The target was a bacterial HicB family antitoxin from a type II toxin-antitoxin system: MKYEKFLVVIEKGPKNFCAYSPDLPGVFTTGKTREETERNMLEALQLHVDGMKADGDKIPRPESSALTMMVEVPTKTEAKKRLEKDKVKPNSWPKLSSRALTSR

The starting binder was a 123-residue nanobody: QVQLVESGGGLAQAGGSLRLSCAASGRTDSIDVMAWFRQPPGKEREFVAAGLWDFGKTYYADSVKGRFTISRDNAKNTVYLQMNSLKPEDTAVYYCAAGTGGAGRVLELYDYWGQGTQVTVSS

Structure prediction before any mutation:
């Protein structure tokens, strides 16, 4: 049994969720809950891959990755103060740690 | 419930344009996705385009990308399909569909369907 991993992005909307994959453009779904959306997306991915295999198409290699980063959200006053300093020295941004957050 | 009525079909020449409309009425606040499907003569119903307006996303079948545009008029609960650079292969009955609990390219996920509007593209 061979399996392939595709990146899935889930976005929360005002009433529902959607999912899509950067690795397989055009595959998408929605759902009322995150869990429902995940189930619908798995079904949609499986149907798409089954169709590609039946047509003799090569399955794309998954090339996407994701991470989350922590960024300070300053107050309006703090942001303006920091931007004044950056006008004088724009390359003063802190270097990011090599520590990566894993995607789910 | 939701009622969908398509309009704007007809006869076009290859290279021409048509604009389809789908008016939604009833309990439309439960709609998550609006989509267009089509059924060419002697073929199965196939996906054309979908709008996920709450997410700012649109999706298109490869065969129509760059030629068709899906859009929505919030004031009238109307979804449009602007069809440009029409080809004889676009000849089909076009159906509007609405999903309320899940949607996608899979037609079985859509809860409501219109009656369809015929589009015929001549050479």
């Amino acid at each position: 049994m061979k399996y392939e991993k595709f990146l899935v992005v889930i976005e929360k909307g005002p009433k529902n969720f959607c999912a899509y994959s950067p690795d397989l453009p055009g595959v998408f779904t929605t759902g009322k809950t995150r869990e429902e959306t995940e189930r619908n997306m798995l079904e949609a991915l499986q149907l798409h891959v089954d169709g590609m295999k039946a047509d003799g198409d090569k399955i794309p290699r998954p090339e996407s990755s994701a991470l989350t980063m922590m960024v300070e959200v300053p107050t309006k006053t703090e942001a303006k103060k920091r931007l004044e300093k950056d006008k004088v020295k724009p390359n003063s941004w802190p270097k990011l740690s090599s520590r990566a957050l894993t995607s789910r | 419930q939701v009622q969908l009525v398509e309009s704007g079909g007809g006869l076009a020449q290859a290279g021409g344009s048509l604009r389809l409309s789908c008016a939604a009425s009833g309990r439309t606040d439960s709609i998550d996705v609006m989509a267009w499907f089509r059924q060419p003569p002697g073929k199965e119903r196939e996906f054309v385009a979908a709008g996920l307006w709450d997410f700012g996303k649109t999706y298109y079948a490869d065969s129509v990308k760059g030629r068709f545009t899906i859009s929505r008029d919030n004031a009238k609960n109307t979804v449009y399909l602007q069809m440009n650079s029409l080809k004889p292969e676009d000849t089909a009955v076009y159906y509007c569909a609405a999903g309320t609990g899940g949607a996608g390219r899979v037609l079985e996920l859509y809860d409501y369907w219109g009656q369809g509007t015929q589009v015929t593209v001549s050479s």

All structures and binding outcomes here were computed, and none was measured in an assay. Numbering is sequential along each chain, without an antibody scheme.

The nanobody sat against the target's strands. CDR2 covered target E11–C18, Y20, F28 and T30, and framework F47 also met F28. CDR3 hydrogen-bonded to target G26, T29 and T30 and reached helical L47, while CDR1 bonded to target N16.

## Step 1: D32N, Y59M

Binder D32 hydrogen-bonded to target N16, and Y59 packed against target F28. The variant showed reduced predicted binding. N32 added target T30 and M59 added Y20, but binder R105 lost its bond to target G26, possibly offsetting those gains.

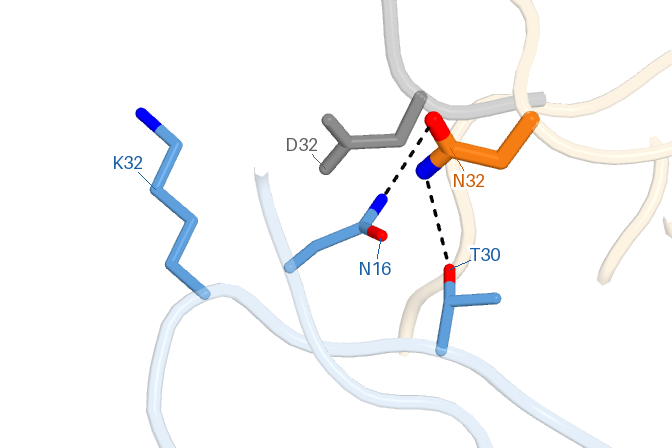
D32N near target N16, T30 and K32, with the old side chain gray, the new orange and the target blue. These views use one predicted model apiece and draw its polar contacts as dashes; the text counts only contacts that most of the models share.

## Step 2: F55L, G102V

Binder F55 lay against target E11–G13 and N16–C18; G102 grazed target T30 and its surroundings. Predicted recognition was poorer, and no reliable pose emerged. Leucine may have covered the patch less well than a flat ring.

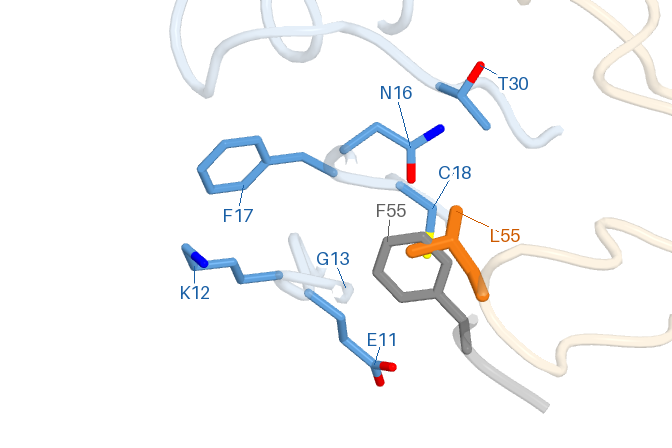
F55L near target E11–G13 and N16–C18.

## Step 3: G104I, Y110E

Binder G104 and Y110 both brushed target F28, and G104 also T29. Predicted affinity went down. The pose was uncertain, but branched isoleucine may have crowded the strand.

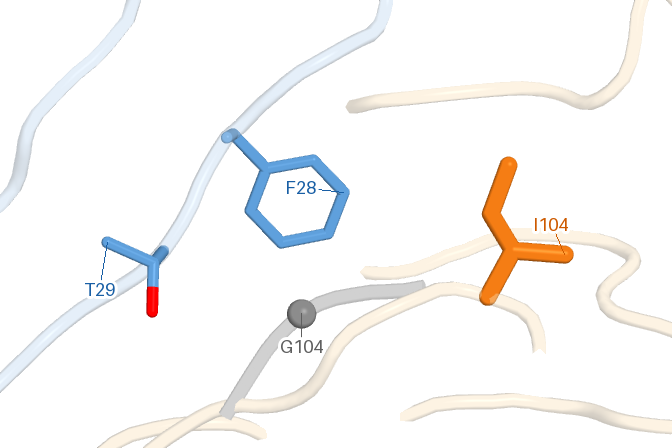
G104I, overlaid on the earlier pose, near target F28 and T29.

## Step 4: D32Y, F55N, R105Q

Binder D32 bonded to target N16, F55 covered the E11–C18 patch, and R105 held target G26 and F28. The variant showed sharply reduced predicted binding, without a dependable pose. Disturbing all three CDRs left the cause unresolved.

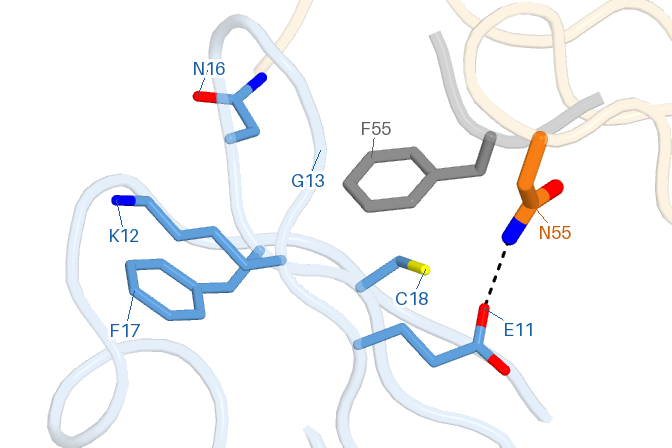
F55N near target E11–G13 and N16–C18.

## Step 5: Y59P, L109I

Binder Y59 rested on target F28, and L109 skimmed target T29. Predicted recognition was poorer, and the placement was unclear. Proline removed a ring and a backbone NH, perhaps distorting the binder's strand.

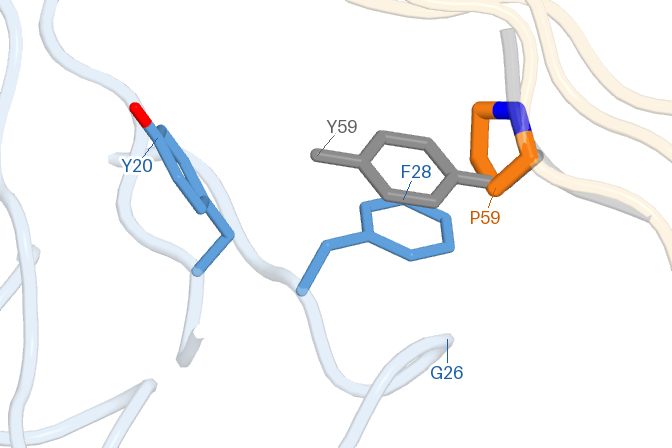
Y59P, overlaid on the earlier pose, near target Y20, G26 and F28.

## Step 6: A50N, F55N

Binder A50 touched target F28, and F55 spanned the E11–C18 patch. Predicted affinity fell steeply. No pose was convincing; polar amides probably suited these packing sites poorly.

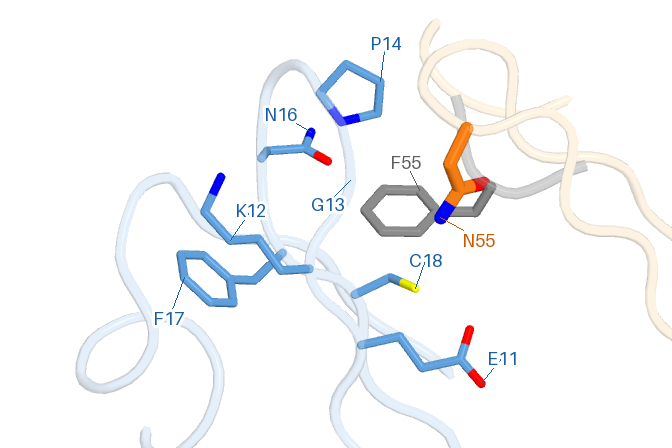
F55N near target E11–P14 and N16–C18.

## Step 7: Y59F, L109K

Binder Y59 contacted target F28, while L109 hardly reached target T29. The variant showed improved predicted binding and became the incumbent. F59 packed against target Y20, G26 and F28, K109 formed a salt bridge with target E43, and binder G102 gained a backbone bond to target T30. Broader aromatic packing, charge pairing or both could have helped.

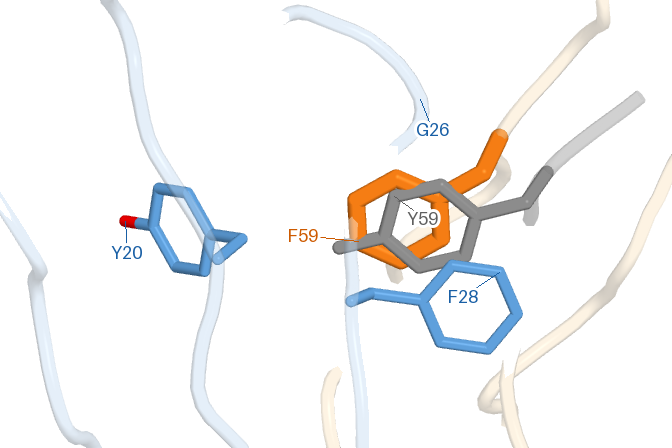
Y59F near target Y20, G26 and F28.

## Step 8: D32S, F55P, G104Y

Binder D32 met target N16 and T30, F55 covered its patch, and G104 brushed target F28. Predicted recognition was much poorer, with no trustworthy pose. Losing the ring at 55 and adding bulk at 104 were both plausible causes.

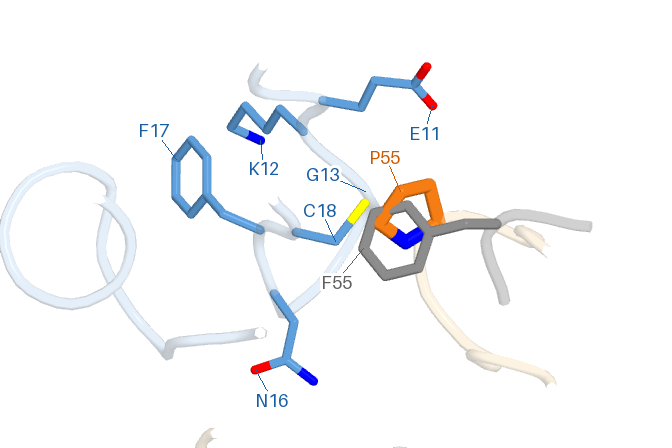
F55P near target E11–G13 and N16–C18.

## Step 9: V33T, V106Q

Binder V33 packed against target F28, and V106 against target L47. Predicted affinity rose, and both substitutions were carried forward. Q106 still met L47, while T33 had no steady contact. Binder D32 gained a salt bridge to target K15, but G102 lost its bond to target T30. These contacts did not clearly explain the gain.

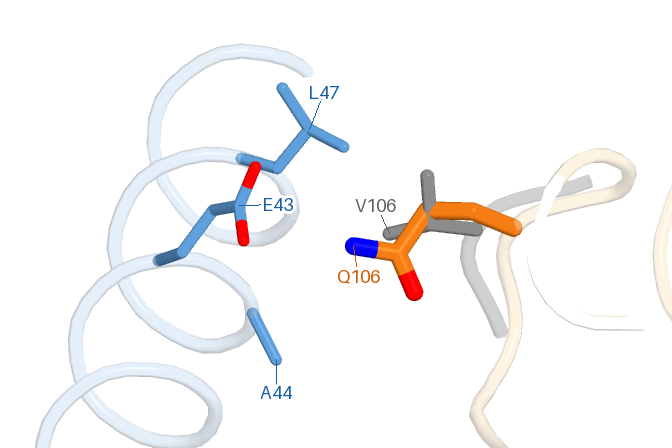
V106Q near target E43, A44 and L47.

## Step 10: L52F, F55R, G102D

Binder L52 lay on target C18, F28 and T30, F55 covered its patch, and G102 grazed T30. The variant showed greatly reduced predicted binding. F52 kept the same partners and D102 bonded to T30, but R55 made only a hydrogen bond to target N16. The lost ring packing probably mattered, and bonds to target K15 and T29 also disappeared.

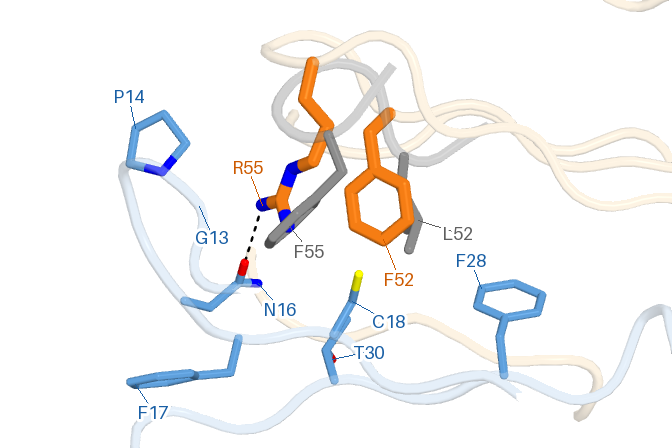
F55R and L52F near target G13, N16, C18, F28 and T30.

## Step 11: L52F, R105S

Binder L52 touched target C18, F28 and T30; R105 bonded to the target G26 backbone and packed against G26 and F28. Predicted recognition was far poorer. F52 added target T29 and S105 kept the G26 bond, but binder D32 and A103 again lost their bonds to target K15 and T29. That repeat suggested the larger F52 displaced neighbouring loops.

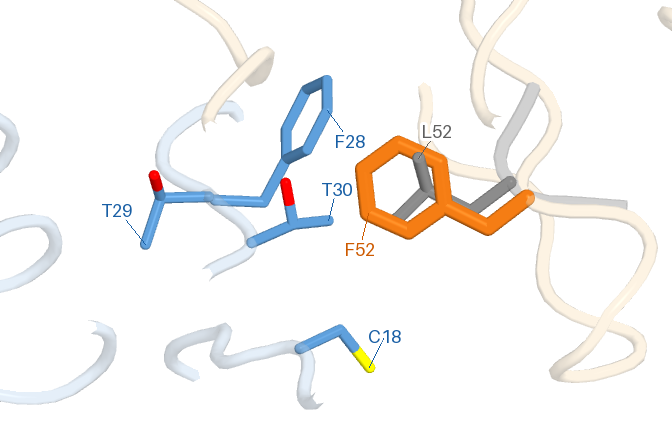
L52F near target C18 and F28–T30.

## Step 12: F55Y, K57H, A103P

Binder F55 covered its patch, K57 paired with target E11 and touched Y20, and the A103 backbone bonded to target T29 and T30. Predicted affinity went up, making this the incumbent. Y55 kept most of the packing and added hydrogen bonds to the target backbone at G13 and N16–C18. H57 bonded to target E11 and met Y20 and R104, while P103 packed against target E43 and A44. A ring bearing a hydroxyl seemed well matched to the exposed backbone, though no substitution was tested alone.

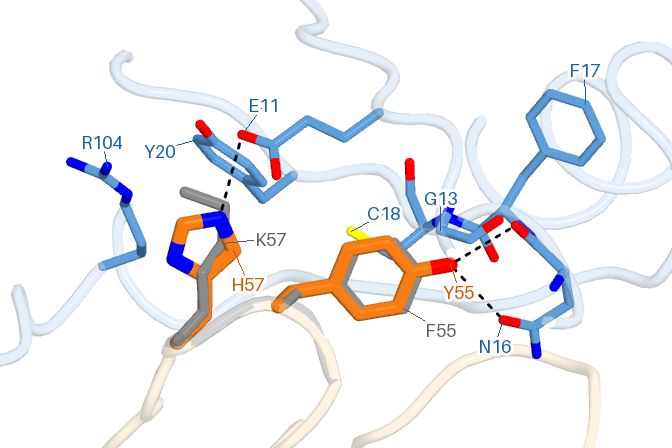
F55Y and K57H near target E11, G13, N16–C18, Y20 and R104.

## Step 13: L52S, F59I

Binder L52 contacted target C18, F28 and T30, and F59 met target Y20, G26, F28 and R104. The variant showed markedly reduced predicted binding and no settled pose. Both smaller side chains probably left gaps around F28.

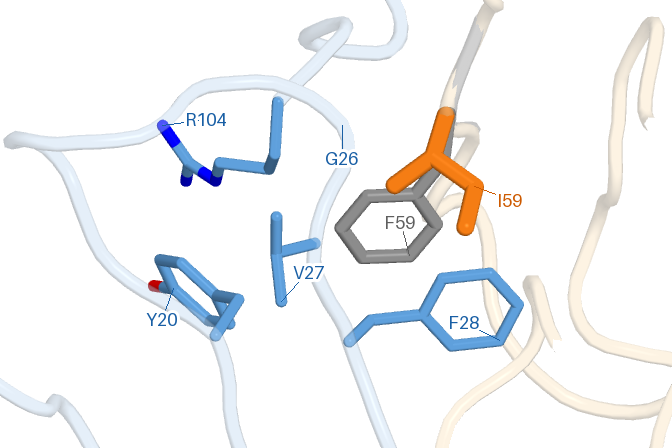
F59I, overlaid on the earlier pose, near target Y20, G26–F28 and R104.

## Step 14: D32Y, T33M

Binder D32 hydrogen-bonded to target N16 and T30, and T33 now touched target F28. Predicted recognition was poorer. Y32 only packed against target K15 and N16, M33 shifted to T30, and binder G101 and K109 lost their T30 bonds. New contacts elsewhere apparently did not replace this polar network.

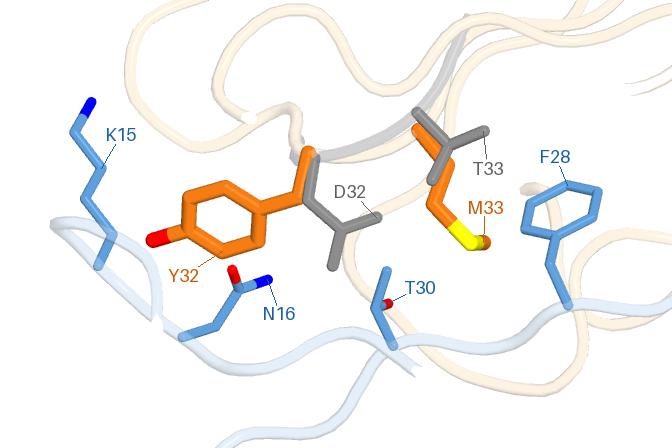
D32Y and T33M near target K15, N16, F28 and T30.

## Step 15: G56V, P103Y

Binder G56 lay just within reach of target L101 and T102, and P103 rested on target E43 and A44. Predicted affinity dropped sharply. Y103 added target N40 and a bond to E43, but V56 found no stable partner, and binder T58 and F59 lost target R104. Valine may have strained the CDR2 turn.

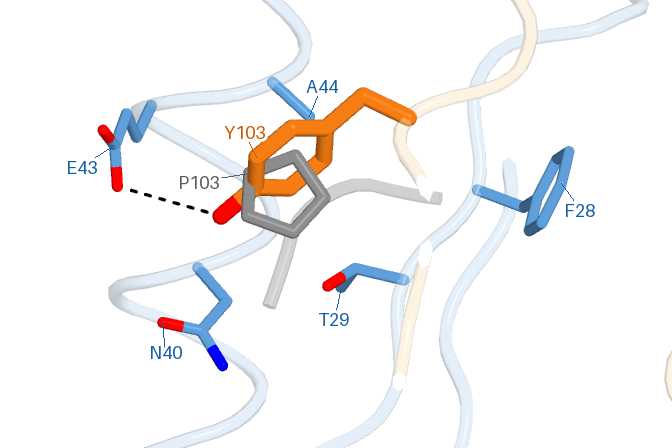
P103Y near target F28, T29, N40, E43 and A44.

## Step 16: D29S, D32I

Binder D29 grazed target K15, and D32 bonded to target N16 and T30. The variant showed greatly reduced predicted binding. The S29 backbone bonded to K15, but I32 merely packed against T30, and contacts with target R104 were lost. Removing hydrogen bonds and two negative charges near a lysine was probably costly.

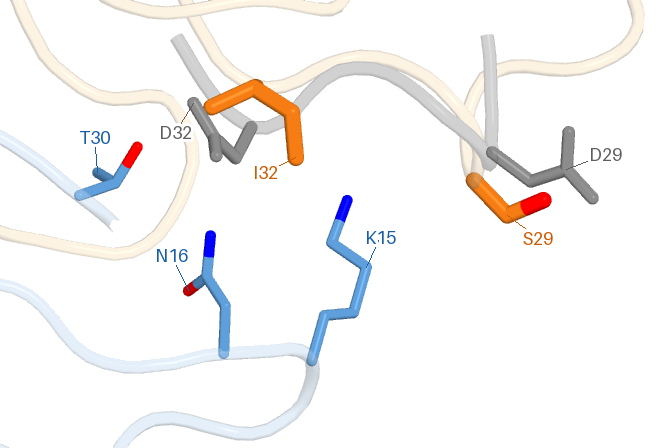
D32I and D29S near target K15, N16 and T30.

## Step 17: G56R, G104Y

Binder G56 skimmed target L101 and T102, and G104 paired backbone to backbone with target F28. Predicted recognition was much poorer. R56 made no lasting contact, Y104 scarcely reached F28, and backbone pairing with target T30 and R104 also vanished. Both glycines probably allowed a close backbone approach.

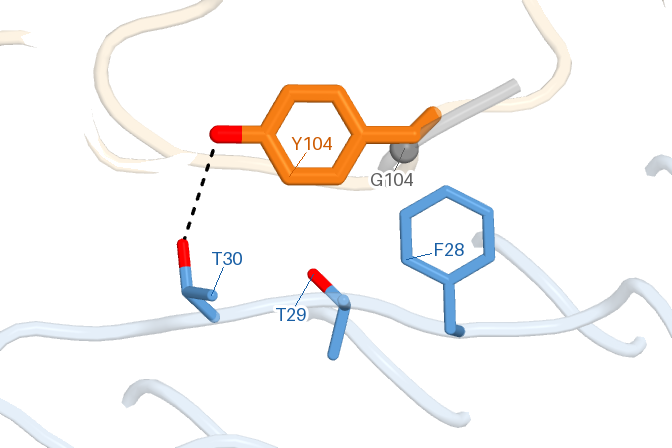
G104Y near target F28–T30.

## Step 18: F59L, R105L

Binder F59 met target Y20, G26, F28 and R104; R105 bonded to target G26 and packed against G26 and V27. Predicted affinity fell steeply, with no credible pose. Leucine presumably replaced neither the ring nor arginine's polar reach.

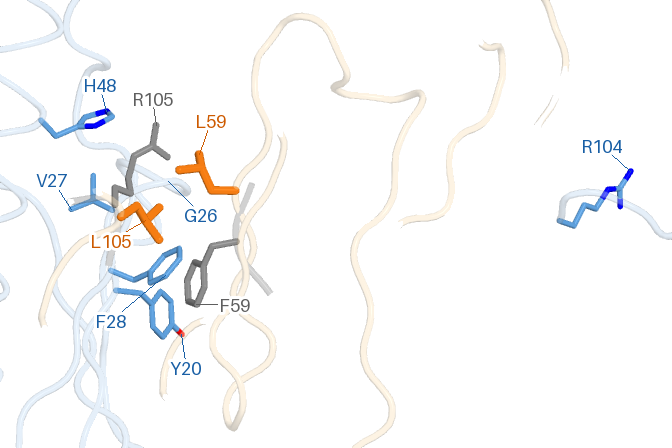
F59L and R105L near target Y20, G26–F28, H48 and R104.

## The resulting design

The best design came from step 12 and carried V33T, F55Y, K57H, Y59F, A103P, V106Q and L109K. Its modelled interface was confident, and its predicted binding was far better than the start's.

Its sequence was: QVQLVESGGGLAQAGGSLRLSCAASGRTDSIDTMAWFRQPPGKEREFVAAGLWDYGHTFYADSVKGRFTISRDNAKNTVYLQMNSLKPEDTAVYYCAAGTGGPGRQLEKYDYWGQGTQVTVSS

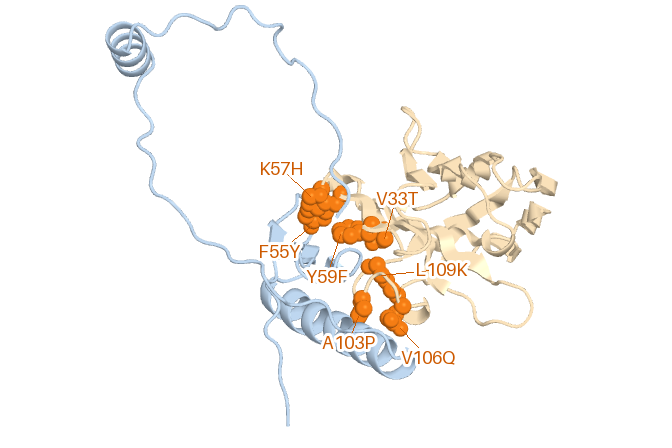
The final complex, with the target pale blue, the binder pale orange and the changed side chains as orange spheres.

## What this target wants

The predictions favored enclosing target F28 with binder T33, F47, A50, L52 and F59, with leucine at 52 and an aromatic ring at 59. Target E11–C18 favored another ring at binder 55, with tyrosine adding backbone hydrogen bonds, beside a residue at 57 able to bond to E11. Binder D32 served target N16 and T30, and R105 held target G26.

Along target F28–T30, the models favored glycines at binder 101, 102 and 104 for backbone hydrogen bonding. Binder P103 and Q106 packed on the adjacent helix, and K109 supplied a polar contact.

Designs fared worse with nonaromatic residues at 55 or 59, with side chains added at 56, 102 or 104, or with D32, L52 or R105 replaced. Every step combined substitutions, so these preferences for individual positions remained inferences.